Student: The target is a crAss001_48 related protein from Lactobacillus crispatus. Its helical site mixes charged and polar side chains with greasy ones, so a binder must cover nonpolar surface without leaving buried charges unpaired. How does a nanobody manage that?

Here is the target: MDQLTREINDLQNEKDGLTGKIVNLDSYLMEHTLFIGHEKEYLRTQRSIMMSYVQMLDLRINELKQYQKKHN

And here is the starting nanobody: QVQLVESGGGLVQAGGSLRLSCAASGRTFSIKYMGWFRQAPGKEREFVAAIVLRIGITYYADSVKGRFTISRDNAKNTVYLQMNSLKPEDTAVYYCAASTSRSFKGRDLGSYDYWGQGTQVTVSS

Tutor: We can examine it one mutant at a time, numbering each chain sequentially rather than by an antibody scheme. All the structures and binding effects here are predicted by computation, not measured in a laboratory.

Student: Take the binder substitutions arginine 102 to histidine and arginine 107 to proline, in the CDR3 loop. Arg102 lies against target Ser27 and forms a salt bridge with Glu31, while Arg107 pairs with target Asp16. What happens?

Tutor: This mutant is predicted to bind more weakly than the starting design, which we keep. His102 hydrogen-bonds to target Ser27, and Pro107 has no lasting contact. The lost charge pairing is a likely cause, though this mutant cannot tell us which position matters.

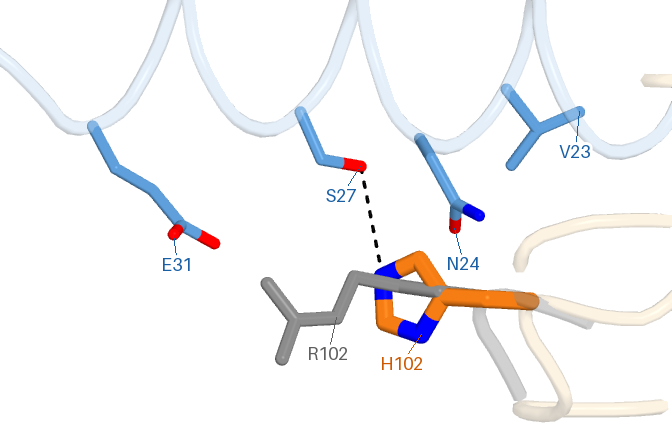
Arginine 102 to histidine near target Ser27 and Glu31, with the old side chain gray, the new one orange and target residues blue. Dashes in these pictures mark polar contacts in a single prediction; the text counts only contacts that most of the models share.

Student: What about isoleucine 57 to phenylalanine? In CDR2, Ile57 rests on target Thr19 and Val54.

Tutor: That is computed to be unfavorable. No reliable bound arrangement emerges, so I can only infer that the ring is too bulky for the space.

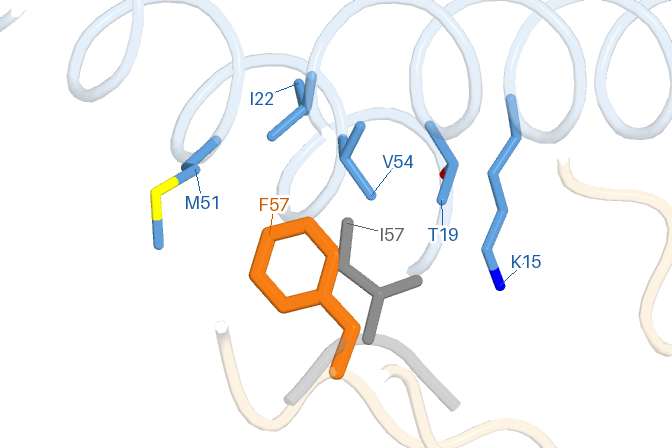
Isoleucine 57 to phenylalanine, with target Thr19, Met51 and Val54.

Student: In CDR1, Lys32 only grazes target Ser27. How does lysine 32 to isoleucine fare?

Tutor: The mutant is predicted to bind more tightly and becomes the best design so far. Ile32 settles against target Val23. A compact hydrocarbon probably suits that nonpolar spot better than a flexible, charged chain does.

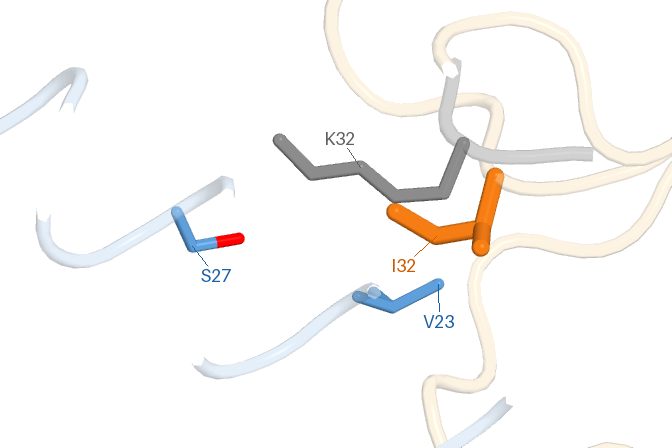
Lysine 32 to isoleucine beside target Val23 and Ser27.

Student: Suppose we add arginine 102 to glycine and phenylalanine 104 to glycine. Arg102 now touches target Val23, Ser27 and Glu31, and Phe104 leans on target Thr19.

Tutor: Predicted binding is about the same, and the substitutions are not kept. Neither glycine holds a contact. The old side chains may contribute little, even with a salt bridge to target Glu31, or the effects of removing them may cancel.

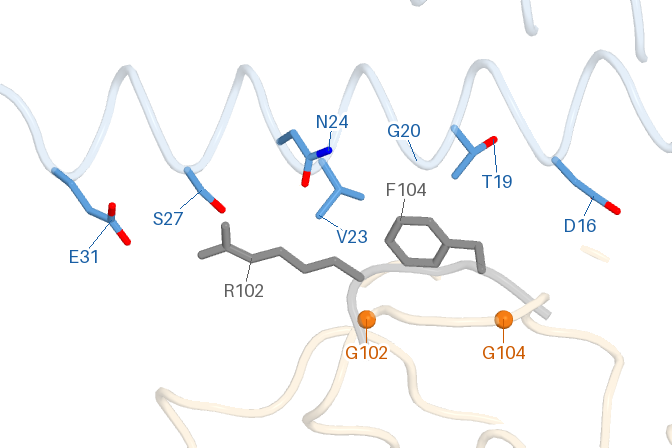
Arginine 102 to glycine and phenylalanine 104 to glycine, with target Thr19, Val23, Ser27 and Glu31.

Student: And phenylalanine 29 to serine? That CDR1 residue has no regular partner on the target.

Tutor: It is computed to be roughly neutral, so Phe29 stays. Serine finds no partner either, as expected for a position outside the interface.

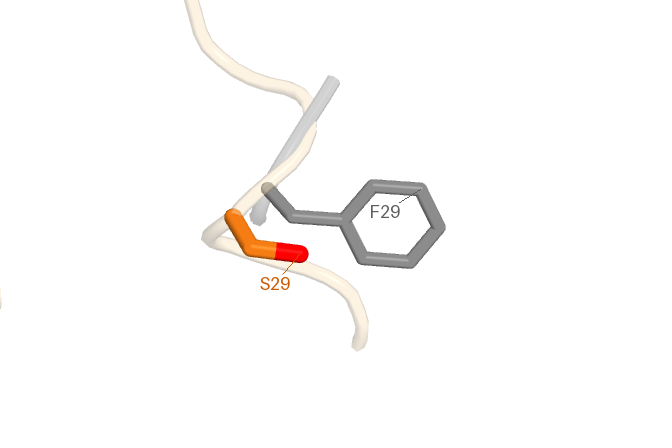
Phenylalanine 29 to serine, with no target residue near enough to draw.

Student: Arg54 in CDR2 forms a salt bridge with target Asp26 and lies along Met30, but it is also near the target's positive Arg47. What does arginine 54 to glutamate do?

Tutor: The reversal is computed to be unfavorable. Glu54 puts a negative charge beside target Asp26, and the Met30 contact is gone. Complementing the aspartate appears to matter more than avoiding the target's arginine.

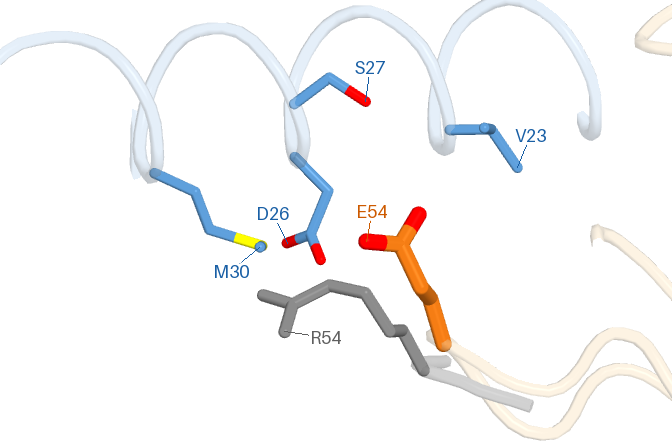
Arginine 54 to glutamate near target Asp26 and Met30.

Student: How about isoleucine 57 to tryptophan? In the best design so far, Ile57 sits against target Thr19, Met51 and Val54.

Tutor: This mutant is predicted to bind far more weakly, and it cannot be placed on the target with confidence. Together with phenylalanine, it suggests that this patch has little room for an aromatic ring.

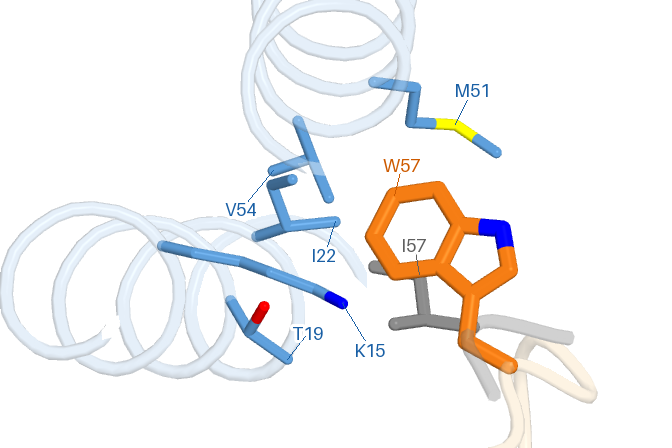
Isoleucine 57 to tryptophan among target Thr19, Ile22, Met51 and Val54.

Student: Val52, also in CDR2, just brushes target Thr19 and Val23. What follows from valine 52 to asparagine?

Tutor: It is computed to be strongly unfavorable, with no dependable model of the complex. Such light contacts don't explain so large a loss. Valine may support the loop's shape, or a polar amide may be costly to bury there.

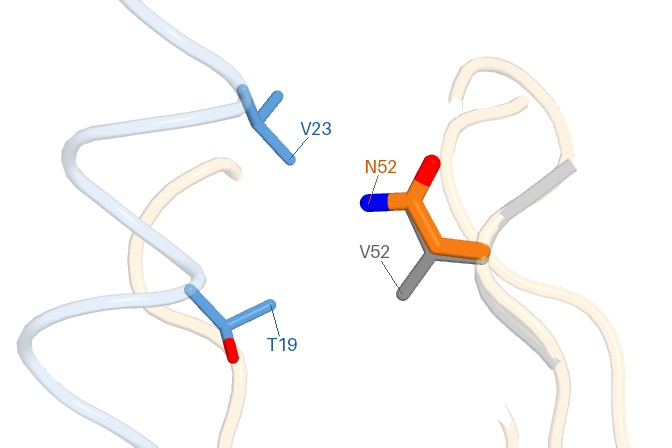
Valine 52 to asparagine beside target Thr19 and Val23.

Student: Consider arginine 54 to isoleucine with phenylalanine 104 to alanine. The arginine engages target Asp26 and Met30, and the phenylalanine meets target Thr19.

Tutor: With both, the nanobody is predicted to bind much more weakly. Ile54 hardly reaches target Asp26 and Met30, and Ala104 makes no stable contact. Since losing Phe104 is tolerated in the double glycine mutant, I suspect position 54, although the pair doesn't isolate it.

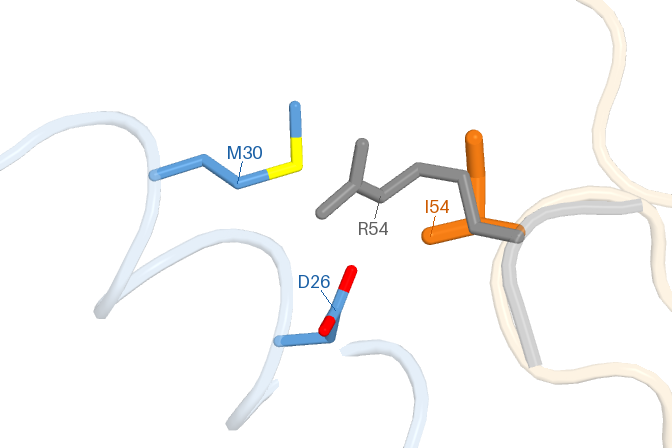
Arginine 54 to isoleucine, with target Asp26 and Met30.

Student: What if valine 52 to isoleucine comes with arginine 54 to tryptophan? Again, Val52 skims target Thr19 and Val23, while Arg54 contacts target Asp26 and Met30.

Tutor: That combination is computed to be very unfavorable, and its contacts are too uncertain to describe. Tryptophan cannot replace a salt bridge, and extra bulk at either position could crowd the loop.

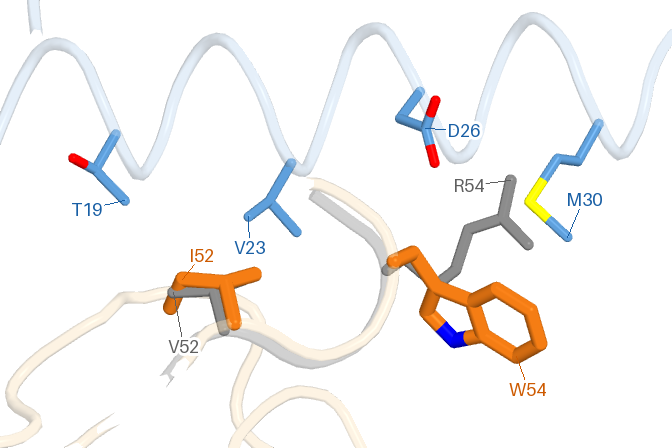
Arginine 54 to tryptophan and valine 52 to isoleucine, with target Thr19, Val23, Asp26 and Met30.

Student: And isoleucine 57 to valine with arginine 102 to valine? Ile57 covers target Thr19, Met51 and Val54, and Arg102 reaches target Val23, Ser27 and Glu31.

Tutor: The mutant is predicted to bind more weakly. Val57 retains only target Val54, and Val102 only target Val23. Binder Arg54 is no longer near target Arg47, but any relief is apparently insufficient. Thinner packing at 57 is a plausible cause, given that the double glycine mutant manages without Arg102.

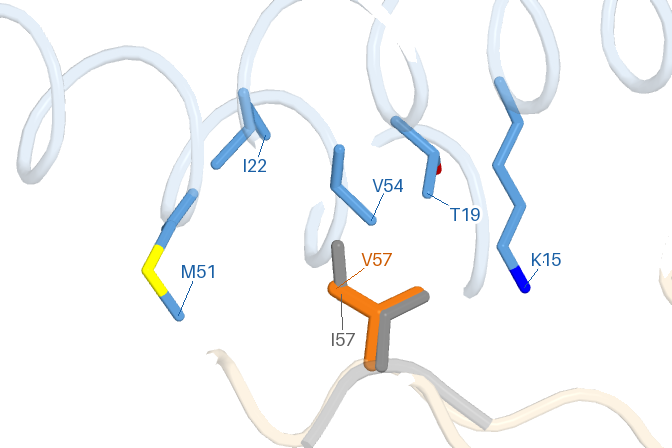
Isoleucine 57 to valine near target Thr19, Met51 and Val54.

Student: Now take arginine 54 to lysine and threonine 58 to isoleucine. Arg54 has its target partners Asp26 and Met30, and Thr58 hydrogen-bonds through its backbone to target Lys15.

Tutor: Together they are computed to be unfavorable. Ile58 preserves the backbone bond. Lys54 still touches target Met30 but loses the salt bridge, so arginine's reach and broad guanidinium group may matter beyond its charge. A cost from Ile58 remains possible.

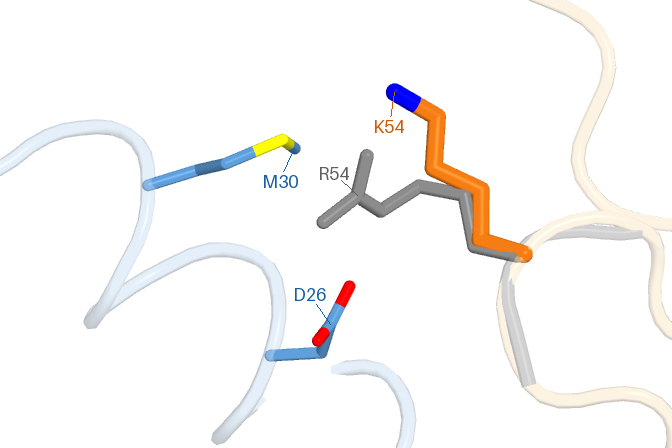
Arginine 54 to lysine beside target Asp26 and Met30.

Student: Ile55 in CDR2 nestles against target Ile22, Asp26 and Met51. What about isoleucine 55 to tyrosine?

Tutor: It is predicted to bind far more weakly, with no trustworthy bound structure. A large ring tipped with a hydroxyl probably fits poorly into this mostly nonpolar spot.

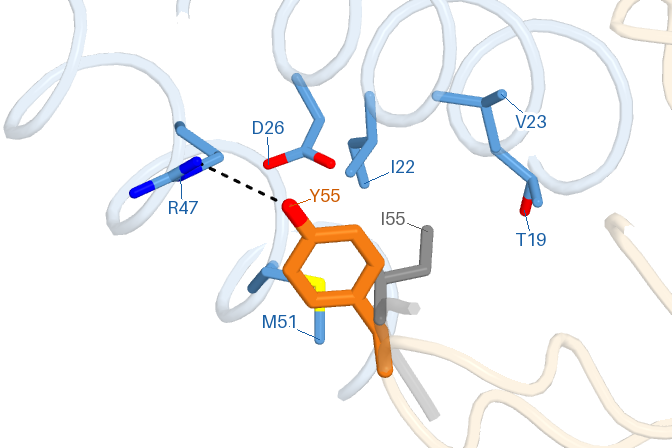
Isoleucine 55 to tyrosine among target Ile22, Asp26, Arg47 and Met51.

Student: How do isoleucine 57 to proline and arginine 107 to proline fare together? Ile57 contacts target Thr19, Met51 and Val54. Arg107 pairs with target Asp16, and also touches and hydrogen-bonds to target Gln12.

Tutor: They are computed to be highly unfavorable, and the binder's placement becomes uncertain. Proline restricts the backbone and lacks an amide hydrogen, so either loop might distort as well as losing a useful side chain.

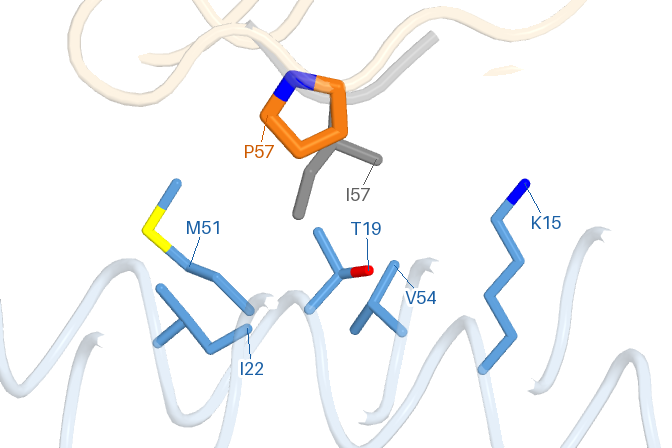
Isoleucine 57 to proline, with target Thr19, Met51 and Val54.

Student: The best design so far still differs from the start only at Ile32. What if we add serine 99 to isoleucine and phenylalanine 104 to methionine, in CDR3? Ser99 has no persistent target contact, and Phe104 rests on target Thr19.

Tutor: This mutant is predicted to bind more tightly, and both substitutions carry forward. The contacts don't explain why. Neither new residue steadily touches the target, and binder Arg102 and Arg107 lose their packing against target Val23 and Gln12, respectively. The loop's own shape may benefit, but neither substitution can be credited alone.

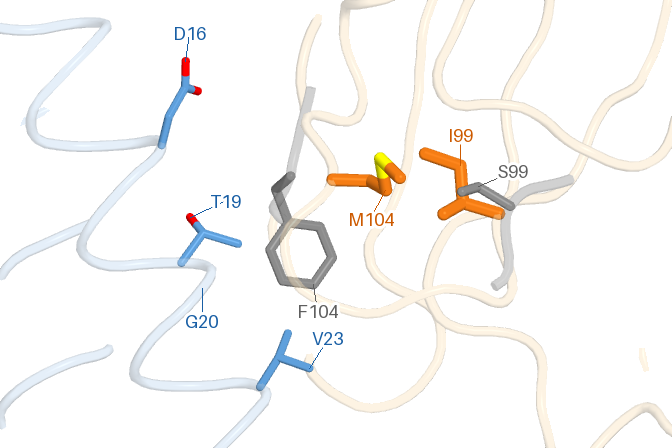
Phenylalanine 104 to methionine and serine 99 to isoleucine, with target Asp16, Thr19, Gly20 and Val23.

Student: In that design, Arg107 still forms its salt bridge with target Asp16. What does arginine 107 to asparagine do?

Tutor: The substitution is computed to be unfavorable, so arginine stays. Short, neutral Asn107 keeps no hold on the target. That suggests the salt bridge is useful, which also fits both mutants with proline here.

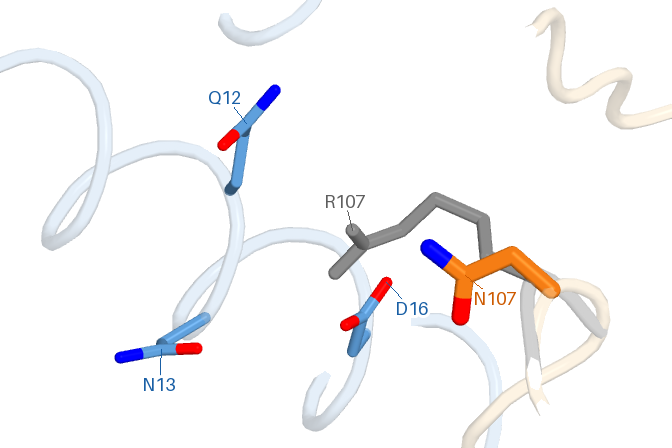
Arginine 107 to asparagine near target Gln12, Asn13 and Asp16.

Student: And tyrosine 59 to tryptophan? In CDR2, Tyr59 lies against target Lys15 and hydrogen-bonds to target Asp16 and Thr19.

Tutor: That is computed to be favorable, and it is kept. Trp59 still lies on target Lys15 and bonds to Asp16, but trades the hydrogen bond to Thr19 for packing. Binder Lys105 also comes to rest against target Asp16. The indole probably helps by offering a broader face while still donating a hydrogen bond.

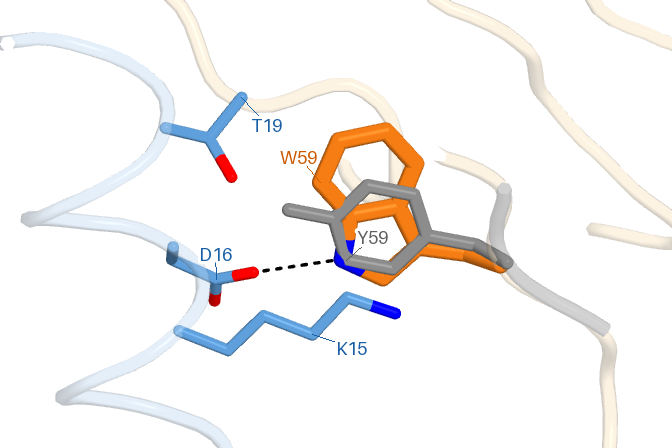
Tyrosine 59 to tryptophan beside target Lys15, Asp16 and Thr19.

Student: Which design comes out best overall?

Tutor: The one combining lysine 32 to isoleucine, tyrosine 59 to tryptophan, serine 99 to isoleucine and phenylalanine 104 to methionine. It is predicted to bind far more tightly than the start, with a confidently modelled interface.

Its sequence is: QVQLVESGGGLVQAGGSLRLSCAASGRTFSIIYMGWFRQAPGKEREFVAAIVLRIGITWYADSVKGRFTISRDNAKNTVYLQMNSLKPEDTAVYYCAAITSRSMKGRDLGSYDYWGQGTQVTVSS

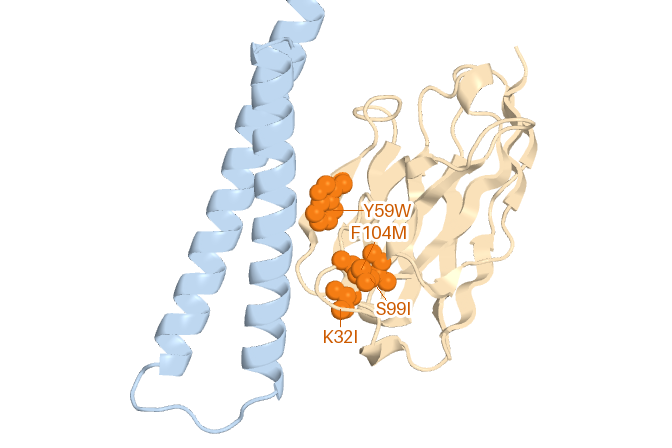
The whole final complex, with the target pale blue, the binder pale orange and the side chains that differ from the start as orange spheres.

Student: So what does this target want from a binder?

Tutor: The predictions favor an interface centered on CDR2. Binder Ile55 and Ile57 cover the patch formed by target Thr19, Ile22, Met51 and Val54, with binder Val52 alongside. Position 59 favors tryptophan, which both packs and donates a hydrogen bond, and position 32 favors isoleucine against target Val23. In CDR3, Ile99 and Met104 are favored as a pair, for unclear reasons.

Around that core, the predictions favor arginine at 54 for target Asp26 and at 107 for target Asp16, while binder Arg102's bridge to target Glu31 seems more dispensable. In the framework, binder Asp62 pairs with target Lys65 and binder Lys65 bonds to target Asn62, though no mutant tests them. The predictions argue against aromatic rings at 55 or 57, asparagine at 52, and giving up the arginine at 54 or 107. Valine or proline at 57 also looks best avoided, although that evidence comes only from paired substitutions.